The surface this binder covers on its target, the pectinesterase inhibitor domain-containing protein from Lupinus, is mostly helical and mixes aromatic and nonpolar side chains with a generous share of acidic ones. The binder is a 90-residue minibinder. Structures and binding outcomes here are both computational estimates, the outcomes drawn from predicted interface scores, and nothing has been measured.

Target sequence: MFFISILVYPSFTLNNKLVDDVCAKTSDYSFCIKSLYSDSRTATADRVVLAYVALDLAYLDATNTSEYIEKLIGQTTSPGDRANLEDCAADYEKAESKLAIAHNDLDSETYNALADYASNASLAVEHCQGIIKGTYPKLHSRNHDFKGLCEIFIVVSKLFI

Starting binder sequence: SPEFVEELIREAEEIQRYLFSRYQPVEESGNEDLPKLLRKAMRLAHKLLFKLWQYRRGRGSFTEEELREEFRELVEAFREFLEALEEEED

Predicted starting complex, target first:
Amino acid sequence: MFFISILVYPSFTLNNKLVDDVCAKTSDYSFCIKSLYSDSRTATADRVVLAYVALDLAYLDATNTSEYIEKLIGQTTSPGDRANLEDCAADYEKAESKLAIAHNDLDSETYNALADYASNASLAVEHCQGIIKGTYPKLHSRNHDFKGLCEIFIVVSKLFI
Amino acid sequence: SPEFVEELIREAEEIQRYLFSRYQPVEESGNEDLPKLLRKAMRLAHKLLFKLWQYRRGRGSFTEEELREEFRELVEAFREFLEALEEEED
């Protein structure tokens, strides 16, 4: 089966050794592989392109979850739940801001703070995770995935130091 | 306006998808100029897309006029690539 899948998709390759090295350093190799190869640039990426891929994935995931949180806010009738979801919205706004700064730093070929920005973005979402606990299982899952994407970018960012 | 931003995103993504589809044939051609034109257009497409994503979120200090000008620059780089690609295939 795996053999046949490779033959069916000749223009798509999962053999970028840099990606294998990066994903081996993350806490979830399978998630890292699936995430990075969801972007068509990954197959031929050097460390710079891969940094942009990982960062773009995290940034877009954050913006999508921000929109999901706004939908939940519009649906909730509990003042306590609404306050918690509004705190989560602020957490994602902070995460988006940190990742945008990291993107500007990549554009400027400035690499020393990239991991810190992504760590701060991940910590902001960890705050949301603690607030909602088990109340919103889909948001809990999205928060977990976002932190995983931040981890991938952090590992990639260390290739520059 | 939201319609402006989404239209530019769709068009820039379409250009990016086309450029990516040409990456391997361009590399296999052995032409030394085509990869440079392709990379320039790819770089401009990604730079514009990230600005559009920020603008959609109400971030960044970009005007619609500036984003339209960057889109025009992308289109010019794309046209230059397409013209060079047509000459190679002739």

In the starting model, two binder helices do most of the work. On helix 1, Phe20 packs against the target's Ser40 and Arg41. On helix 2, His46 hydrogen-bonds to target Arg41 and Asp56, Phe50 sits against Tyr59, Ala100 and His103, and Trp53 covers Asp56, Tyr59 and Leu60. Binder Arg57 pairs with target Glu96, and Arg59, in a loop, pairs with Glu93. Each variant below is compared with the parent, meaning the best design so far, and its substitutions are carried forward only if predicted binding improves.

The first variant changes methionine 42 to isoleucine, on helix 2. Predicted binding is greatly improved, and this becomes the parent. Neither side chain makes a lasting contact with the target, so the interface doesn't explain the gain; an indirect effect within the binder is possible.

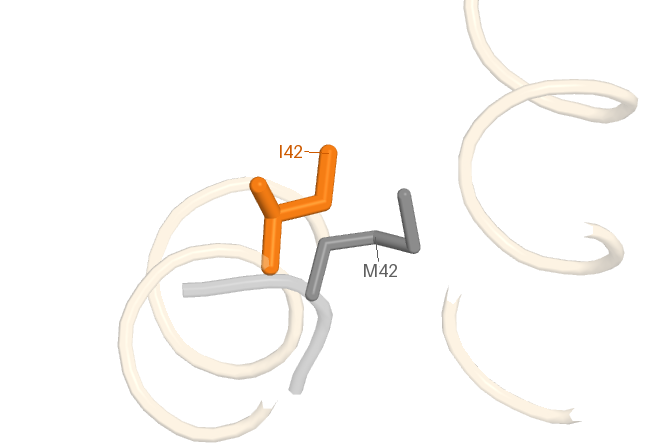
Methionine 42 to isoleucine in close-up, with the old side chain gray, the new one orange and target residues blue, though none lies close enough to be drawn. Each close-up shows one of several predicted models, with close polar atoms joined by dashes; some don't hold up in repeat predictions, and the text doesn't count them.

Another variant combines arginine 17 to methionine and tyrosine 23 to lysine, both on helix 1, with arginine 56 to methionine on helix 2. It is predicted to impair binding severely. In the parent these residues only graze the target's Ser40, Thr44 and Leu60 respectively. The model gives no dependable placement for the variant, so the loss can't be assigned to any one of the three.

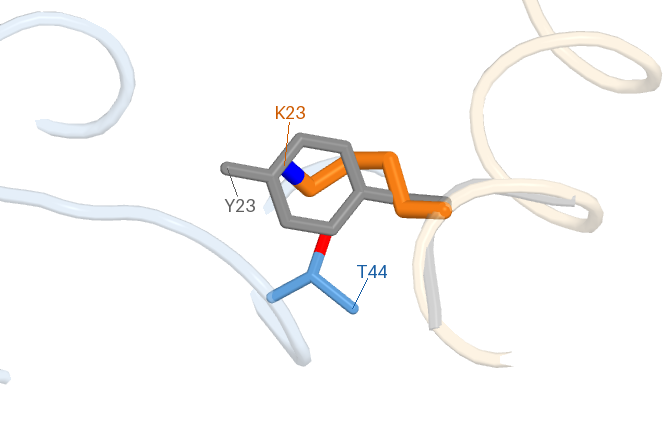
Tyrosine 23 to lysine, with the variant laid onto the earlier design's pose and target Thr44 drawn.

Next come valine 5 to leucine and arginine 17 to glutamate on helix 1, plus tryptophan 53 to tyrosine on helix 2. Predicted affinity falls sharply. Trp53 covers target Asp56, Tyr59 and Leu60 in the parent, while Val5 touches nothing on the target. A smaller aromatic at 53 may cover that patch less well, but the variant's pose is unreliable and the three changes are not separated.

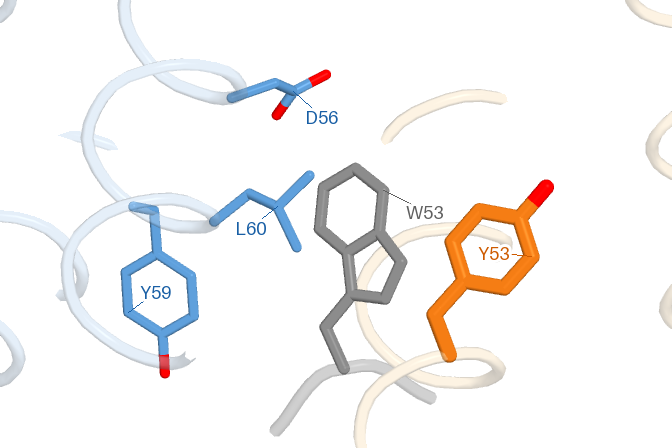
Tryptophan 53 to tyrosine, with target Asp56, Tyr59 and Leu60 drawn.

Leucine 48 to alanine, on helix 2, is tried alone. There is a large predicted loss. Residue 48 has no lasting target contact before or after, yet the pose shifts: binder Tyr23 gains a hydrogen bond to target Asp46 and packing on Val49, and Arg43 now rests on Glu109. Those added contacts don't explain the result.

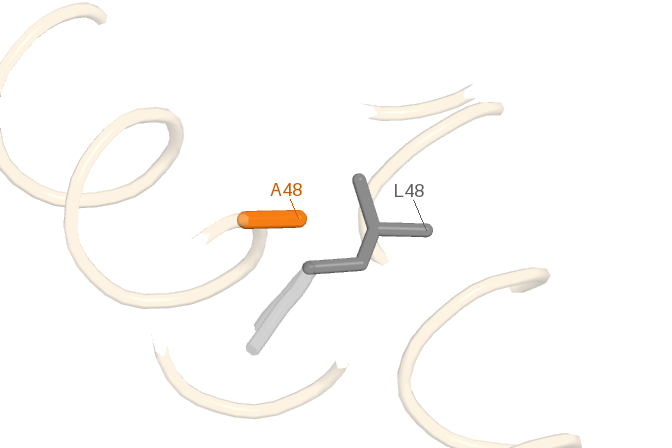
Leucine 48 to alanine, where no target residue is close enough to be drawn.

A triple variant takes phenylalanine 20 to tyrosine and tyrosine 23 to asparagine on helix 1, and arginine 57 to asparagine on helix 2. Predicted binding is greatly reduced. In the parent, Phe20 packs on target Arg41 and Val49, Tyr23 brushes Thr44, and Arg57 forms salt bridges with Glu70 and Glu96. Asparagine has no charge to offer those glutamates, a plausible contributor, though the variant's pose is too uncertain to confirm it.

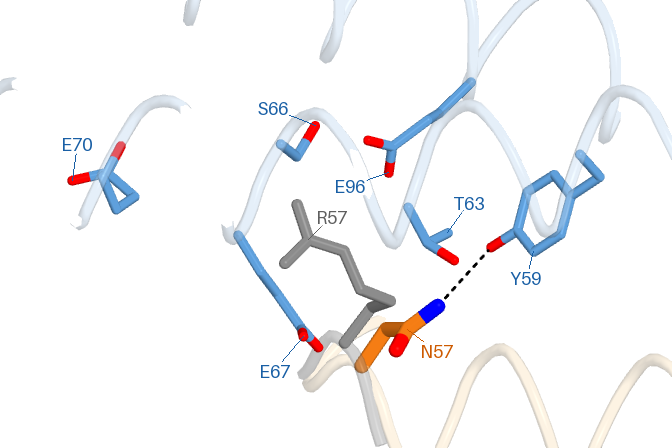
Arginine 57 to asparagine, with target Tyr59, Thr63, Ser66, Glu67, Glu70 and Glu96 drawn.

The following variant joins arginine 17 to phenylalanine on helix 1 with phenylalanine 50 to isoleucine and arginine 56 to leucine on helix 2. The combination is predicted to be very harmful. Phe50 is the main contact at stake, packing on the target's Tyr59, Ala100 and His103. Isoleucine stays nonpolar but loses the aromatic ring, which may matter beside Tyr59 and His103; with no trustworthy pose and three changes, that remains a guess.

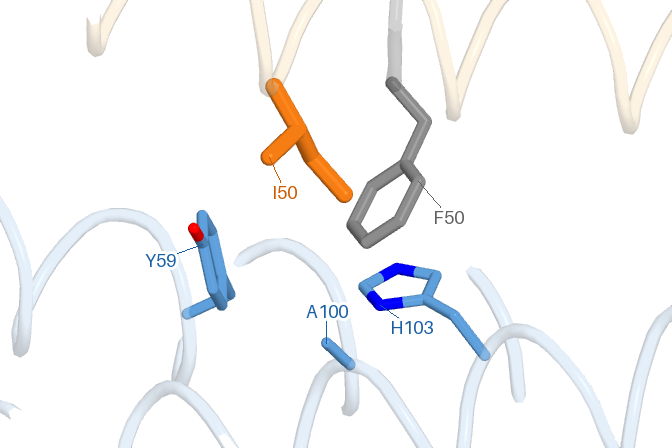
Phenylalanine 50 to isoleucine, with target Tyr59, Ala100 and His103 drawn.

Tyrosine 23 to histidine, on helix 1, is a single substitution. Predicted affinity drops by a large margin. The parent's tyrosine makes only slight contact with target Thr44, and the variant settles into no reliable pose. The contacts therefore show that this position is sensitive without showing why.

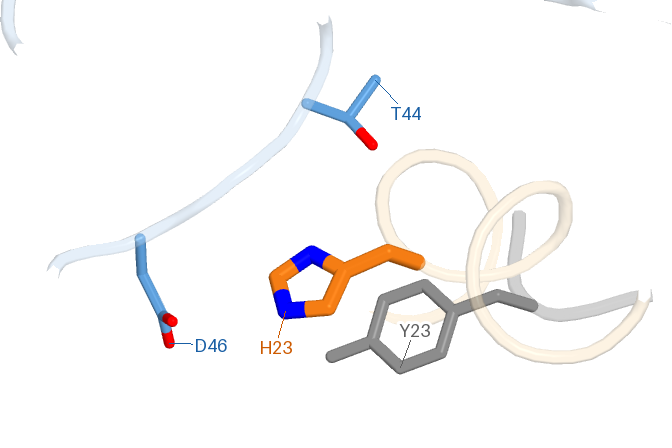
Tyrosine 23 to histidine, with target Thr44 and Asp46 drawn.

Histidine 46 to phenylalanine, on helix 2, is also made alone. It is predicted to improve binding by a wide margin, and it joins the parent. The histidine's hydrogen bond to target Asp56 and its packing on Asp56 and His103 disappear; phenylalanine keeps Tyr52 and adds Arg41 and Val49. A nonpolar ring probably suits Val49 and Tyr52 better than a polar one. Elsewhere, binder Gln16 gains a hydrogen bond to Arg41, and Arg43 gains one to the backbone of Leu106.

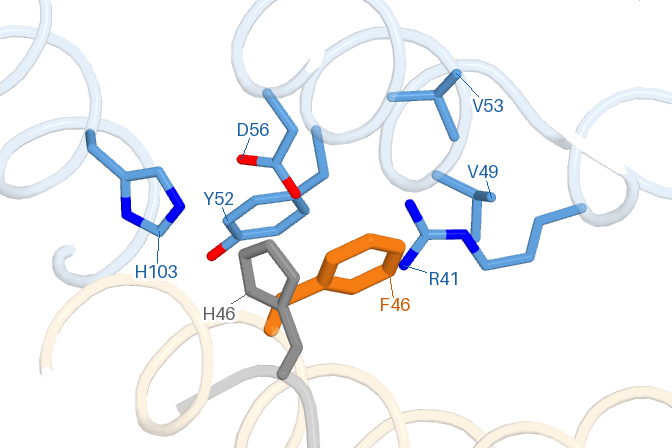
Histidine 46 to phenylalanine, with target Arg41, Val49, Tyr52, Val53, Asp56 and His103 drawn.

One variant replaces arginine 57 with tyrosine on helix 2. Predicted binding is reduced. The arginine packs on target Thr63 and forms salt bridges with Glu67 and Glu96; tyrosine still packs on Thr63 and Glu67 but carries no positive charge, a likely reason for the loss. The pose also shifts, costing Trp53 its packing on Tyr59 and Arg59 its salt bridge with Glu93.

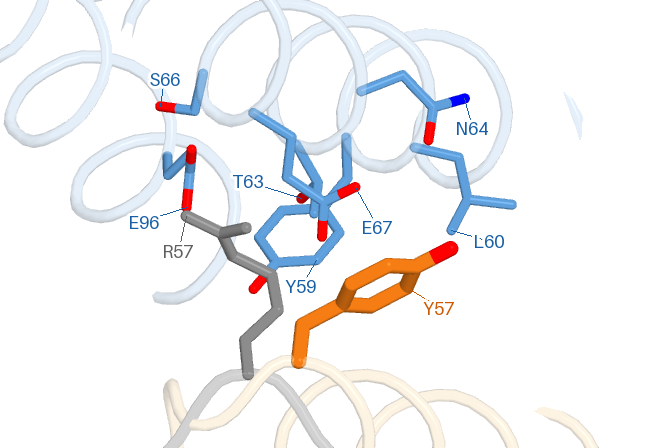
Arginine 57 to tyrosine, with target Tyr59, Leu60, Thr63, Asn64, Ser66, Glu67 and Glu96 drawn.

Phenylalanine 20 to aspartate on helix 1 is combined with arginine 43 to tyrosine and arginine 57 to leucine on helix 2. The predicted loss is large. Asp20 still meets target Arg41 but no longer Val49; Tyr43 packs on Val48 instead of Tyr52 and Glu109; Leu57 keeps Thr63 without the salt bridges. Removing two positive charges near acidic target residues probably hurts, although the shares can't be divided.

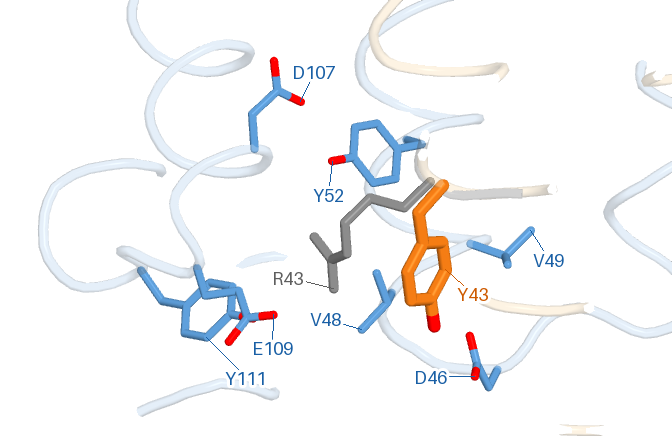
Arginine 43 to tyrosine, with target Asp46, Val48, Val49, Tyr52, Asp107, Glu109 and Tyr111 drawn.

Glutamine 54 to arginine, on helix 2, stands alone in its variant. Predicted binding is essentially unchanged, so the parent stays as it is. Glutamine only skims target Tyr59 and Ala100, whereas arginine packs on both, and binder Arg39 gains a salt bridge with Asp46. The extra contact seems to be harmless here rather than helpful.

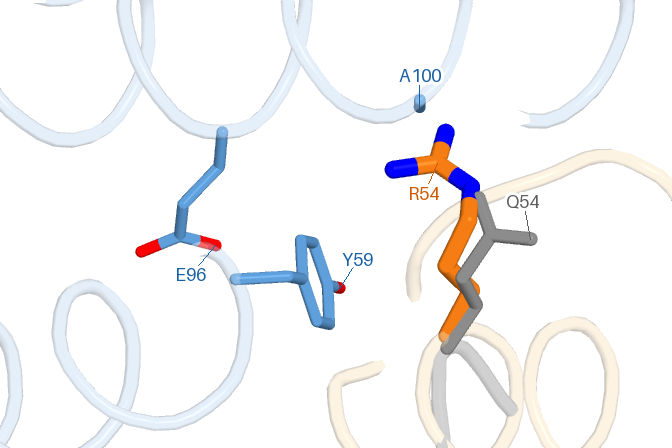
Glutamine 54 to arginine, with target Tyr59, Glu96 and Ala100 drawn.

Phenylalanine 46 to isoleucine and lysine 47 to leucine, both on helix 2, are paired with arginine 59 to valine in the loop. Predicted affinity stays about level, and nothing is carried forward. The binder adopts a different pose: Ile46 now packs on target Tyr59 and Leu60, Leu47 moves from Asp107 to Leu60, and Val59 loses Glu93. New nonpolar contacts may offset the lost charge pairing, but no single change can be judged.

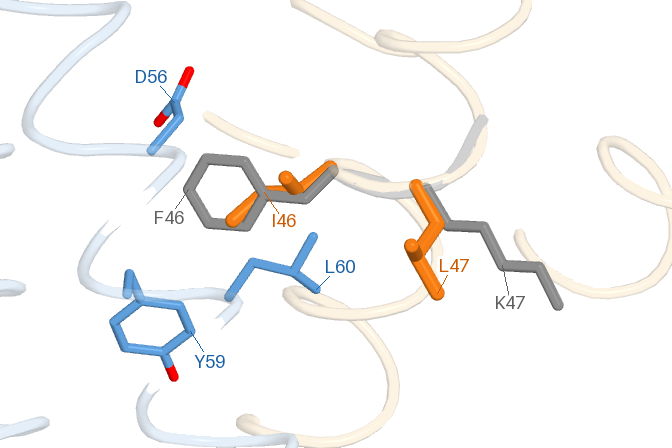
Phenylalanine 46 to isoleucine and lysine 47 to leucine, with the old binder laid onto the new pose and target Asp56, Tyr59 and Leu60 drawn.

Another triple changes phenylalanine 20 to methionine on helix 1, and arginine 43 to asparagine and phenylalanine 46 to leucine on helix 2. It is predicted to be severely harmful. The pose differs again: Met20 reaches target Tyr59, Ala100 and His103, Asn43 hydrogen-bonds to Thr63 and Asn64, and Leu46 packs on Asp56, Tyr59 and Leu60. Two aromatic rings and a positive charge are gone, which may outweigh the new contacts.

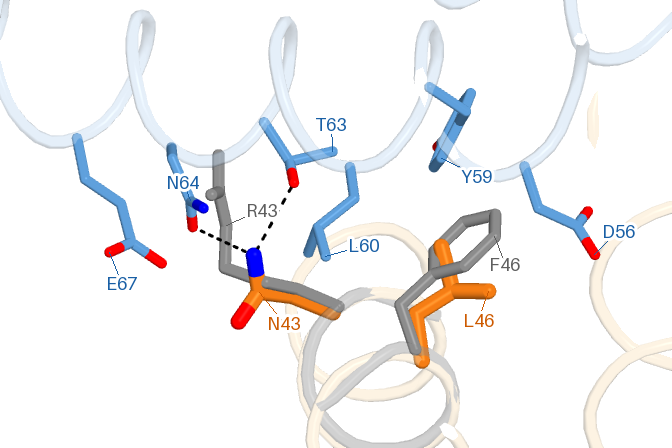
Arginine 43 to asparagine and phenylalanine 46 to leucine, with the old binder laid onto the new pose and target Asp56, Tyr59, Leu60, Thr63, Asn64 and Glu67 drawn.

Phenylalanine 20 to tyrosine, on helix 1, is now tested by itself. Predicted binding is much worse. Yet tyrosine keeps the packing on target Arg41 and Val49, adds Thr44, and hydrogen-bonds to Thr44 and to the backbone of Arg41, Thr44 and Ala45. The contacts don't account for the loss; the cost of burying a polar hydroxyl is one possibility.

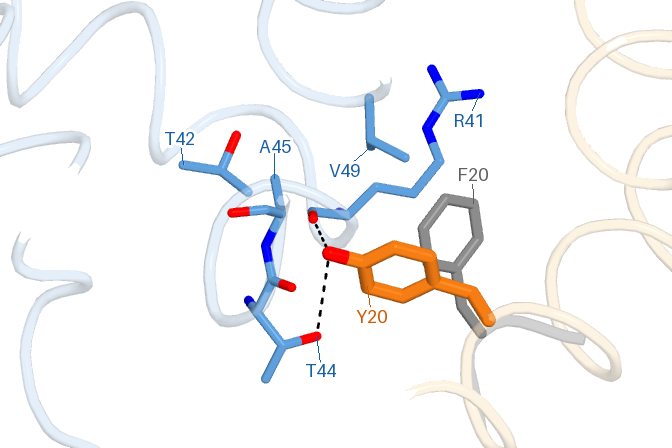
Phenylalanine 20 to tyrosine, with target Arg41, Thr42, Thr44, Ala45 and Val49 drawn.

Phenylalanine 4 to tryptophan on helix 1 accompanies arginine 43 to lysine and glutamine 54 to arginine on helix 2. Predicted affinity rises, and all three become part of the parent. Lys43 packs on target Tyr52 and Asp107, hydrogen-bonds to the Asp107 backbone and forms a salt bridge with Glu109. That charge pairing may help. Arg54 packs on Tyr59 and Ala100, and residue 4 has no steady target contact. Arginine 54 was neutral alone in the previous parent, but the gain can't be pinned on either of the others.

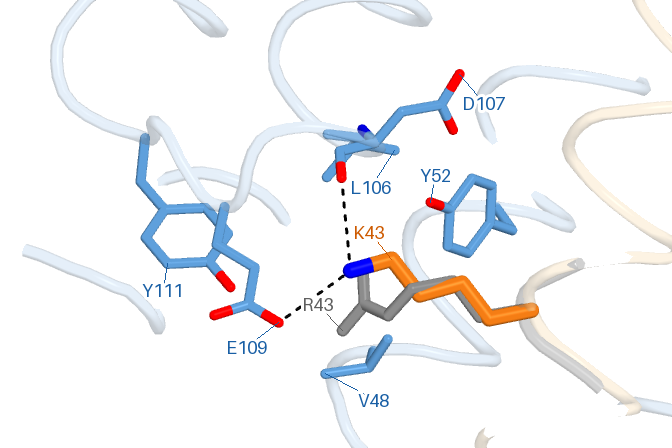
Arginine 43 to lysine, with target Val48, Tyr52, Leu106, Asp107, Glu109 and Tyr111 drawn.

Leucine 48 to alanine returns, this time in the newer parent. Predicted binding is unchanged, and the substitution is not kept. Residue 48 still lacks a lasting target contact; binder Arg57 gains a hydrogen bond to Ser66 while Lys43 loses its bond to the Asp107 backbone. The contacts don't say why the same change was so costly earlier, only that its effect depends on the surrounding design.

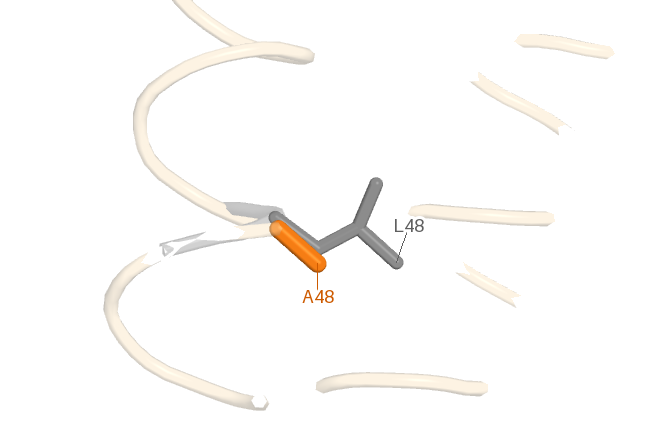
Leucine 48 to alanine in the newer parent, where no target residue is close enough to be drawn.

The best design overall therefore carries tryptophan 4, isoleucine 42, lysine 43, phenylalanine 46 and arginine 54, with a large predicted gain over the start.

Final binder sequence: SPEWVEELIREAEEIQRYLFSRYQPVEESGNEDLPKLLRKAIKLAFKLLFKLWRYRRGRGSFTEEELREEFRELVEAFREFLEALEEEED

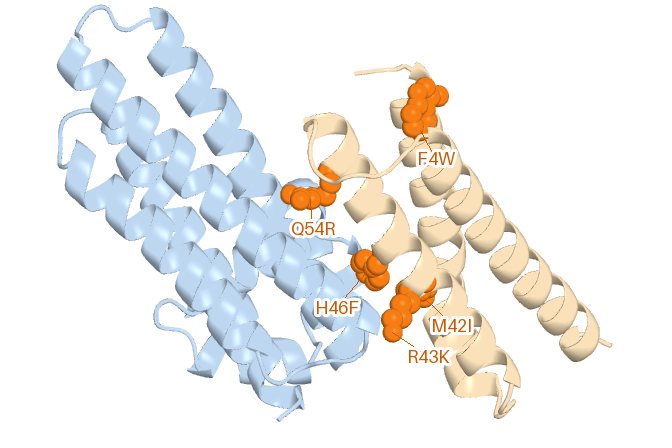
The whole final complex, with the target pale blue, the binder pale orange and the side chains that differ from the start shown as orange spheres.

What this target wants, as far as the predictions favor anything, is an aromatic core flanked by positive charge. Phenylalanine is favored at 20, against Arg41 and Val49, where even tyrosine is costly, and at 46, where it clearly beats histidine. Tyrosine is favored at 23 over histidine. Phe50 and Trp53 cover the patch around Tyr59 and are best kept, though they were changed only in combinations. Arginine at 57 suits Glu67 and Glu96, and a basic residue at 43 suits the area around Asp107 and Glu109, with lysine a reasonable choice. Arg59 pairs with Glu93, but its importance is unsettled, since a combination lacking it held level. Isoleucine at 42 is favored for reasons the contacts don't reveal. The things to avoid are polar replacements at 20, uncharged ones at 57, and the assumption that more contacts mean tighter binding: several variants gain contacts and are still predicted to bind worse.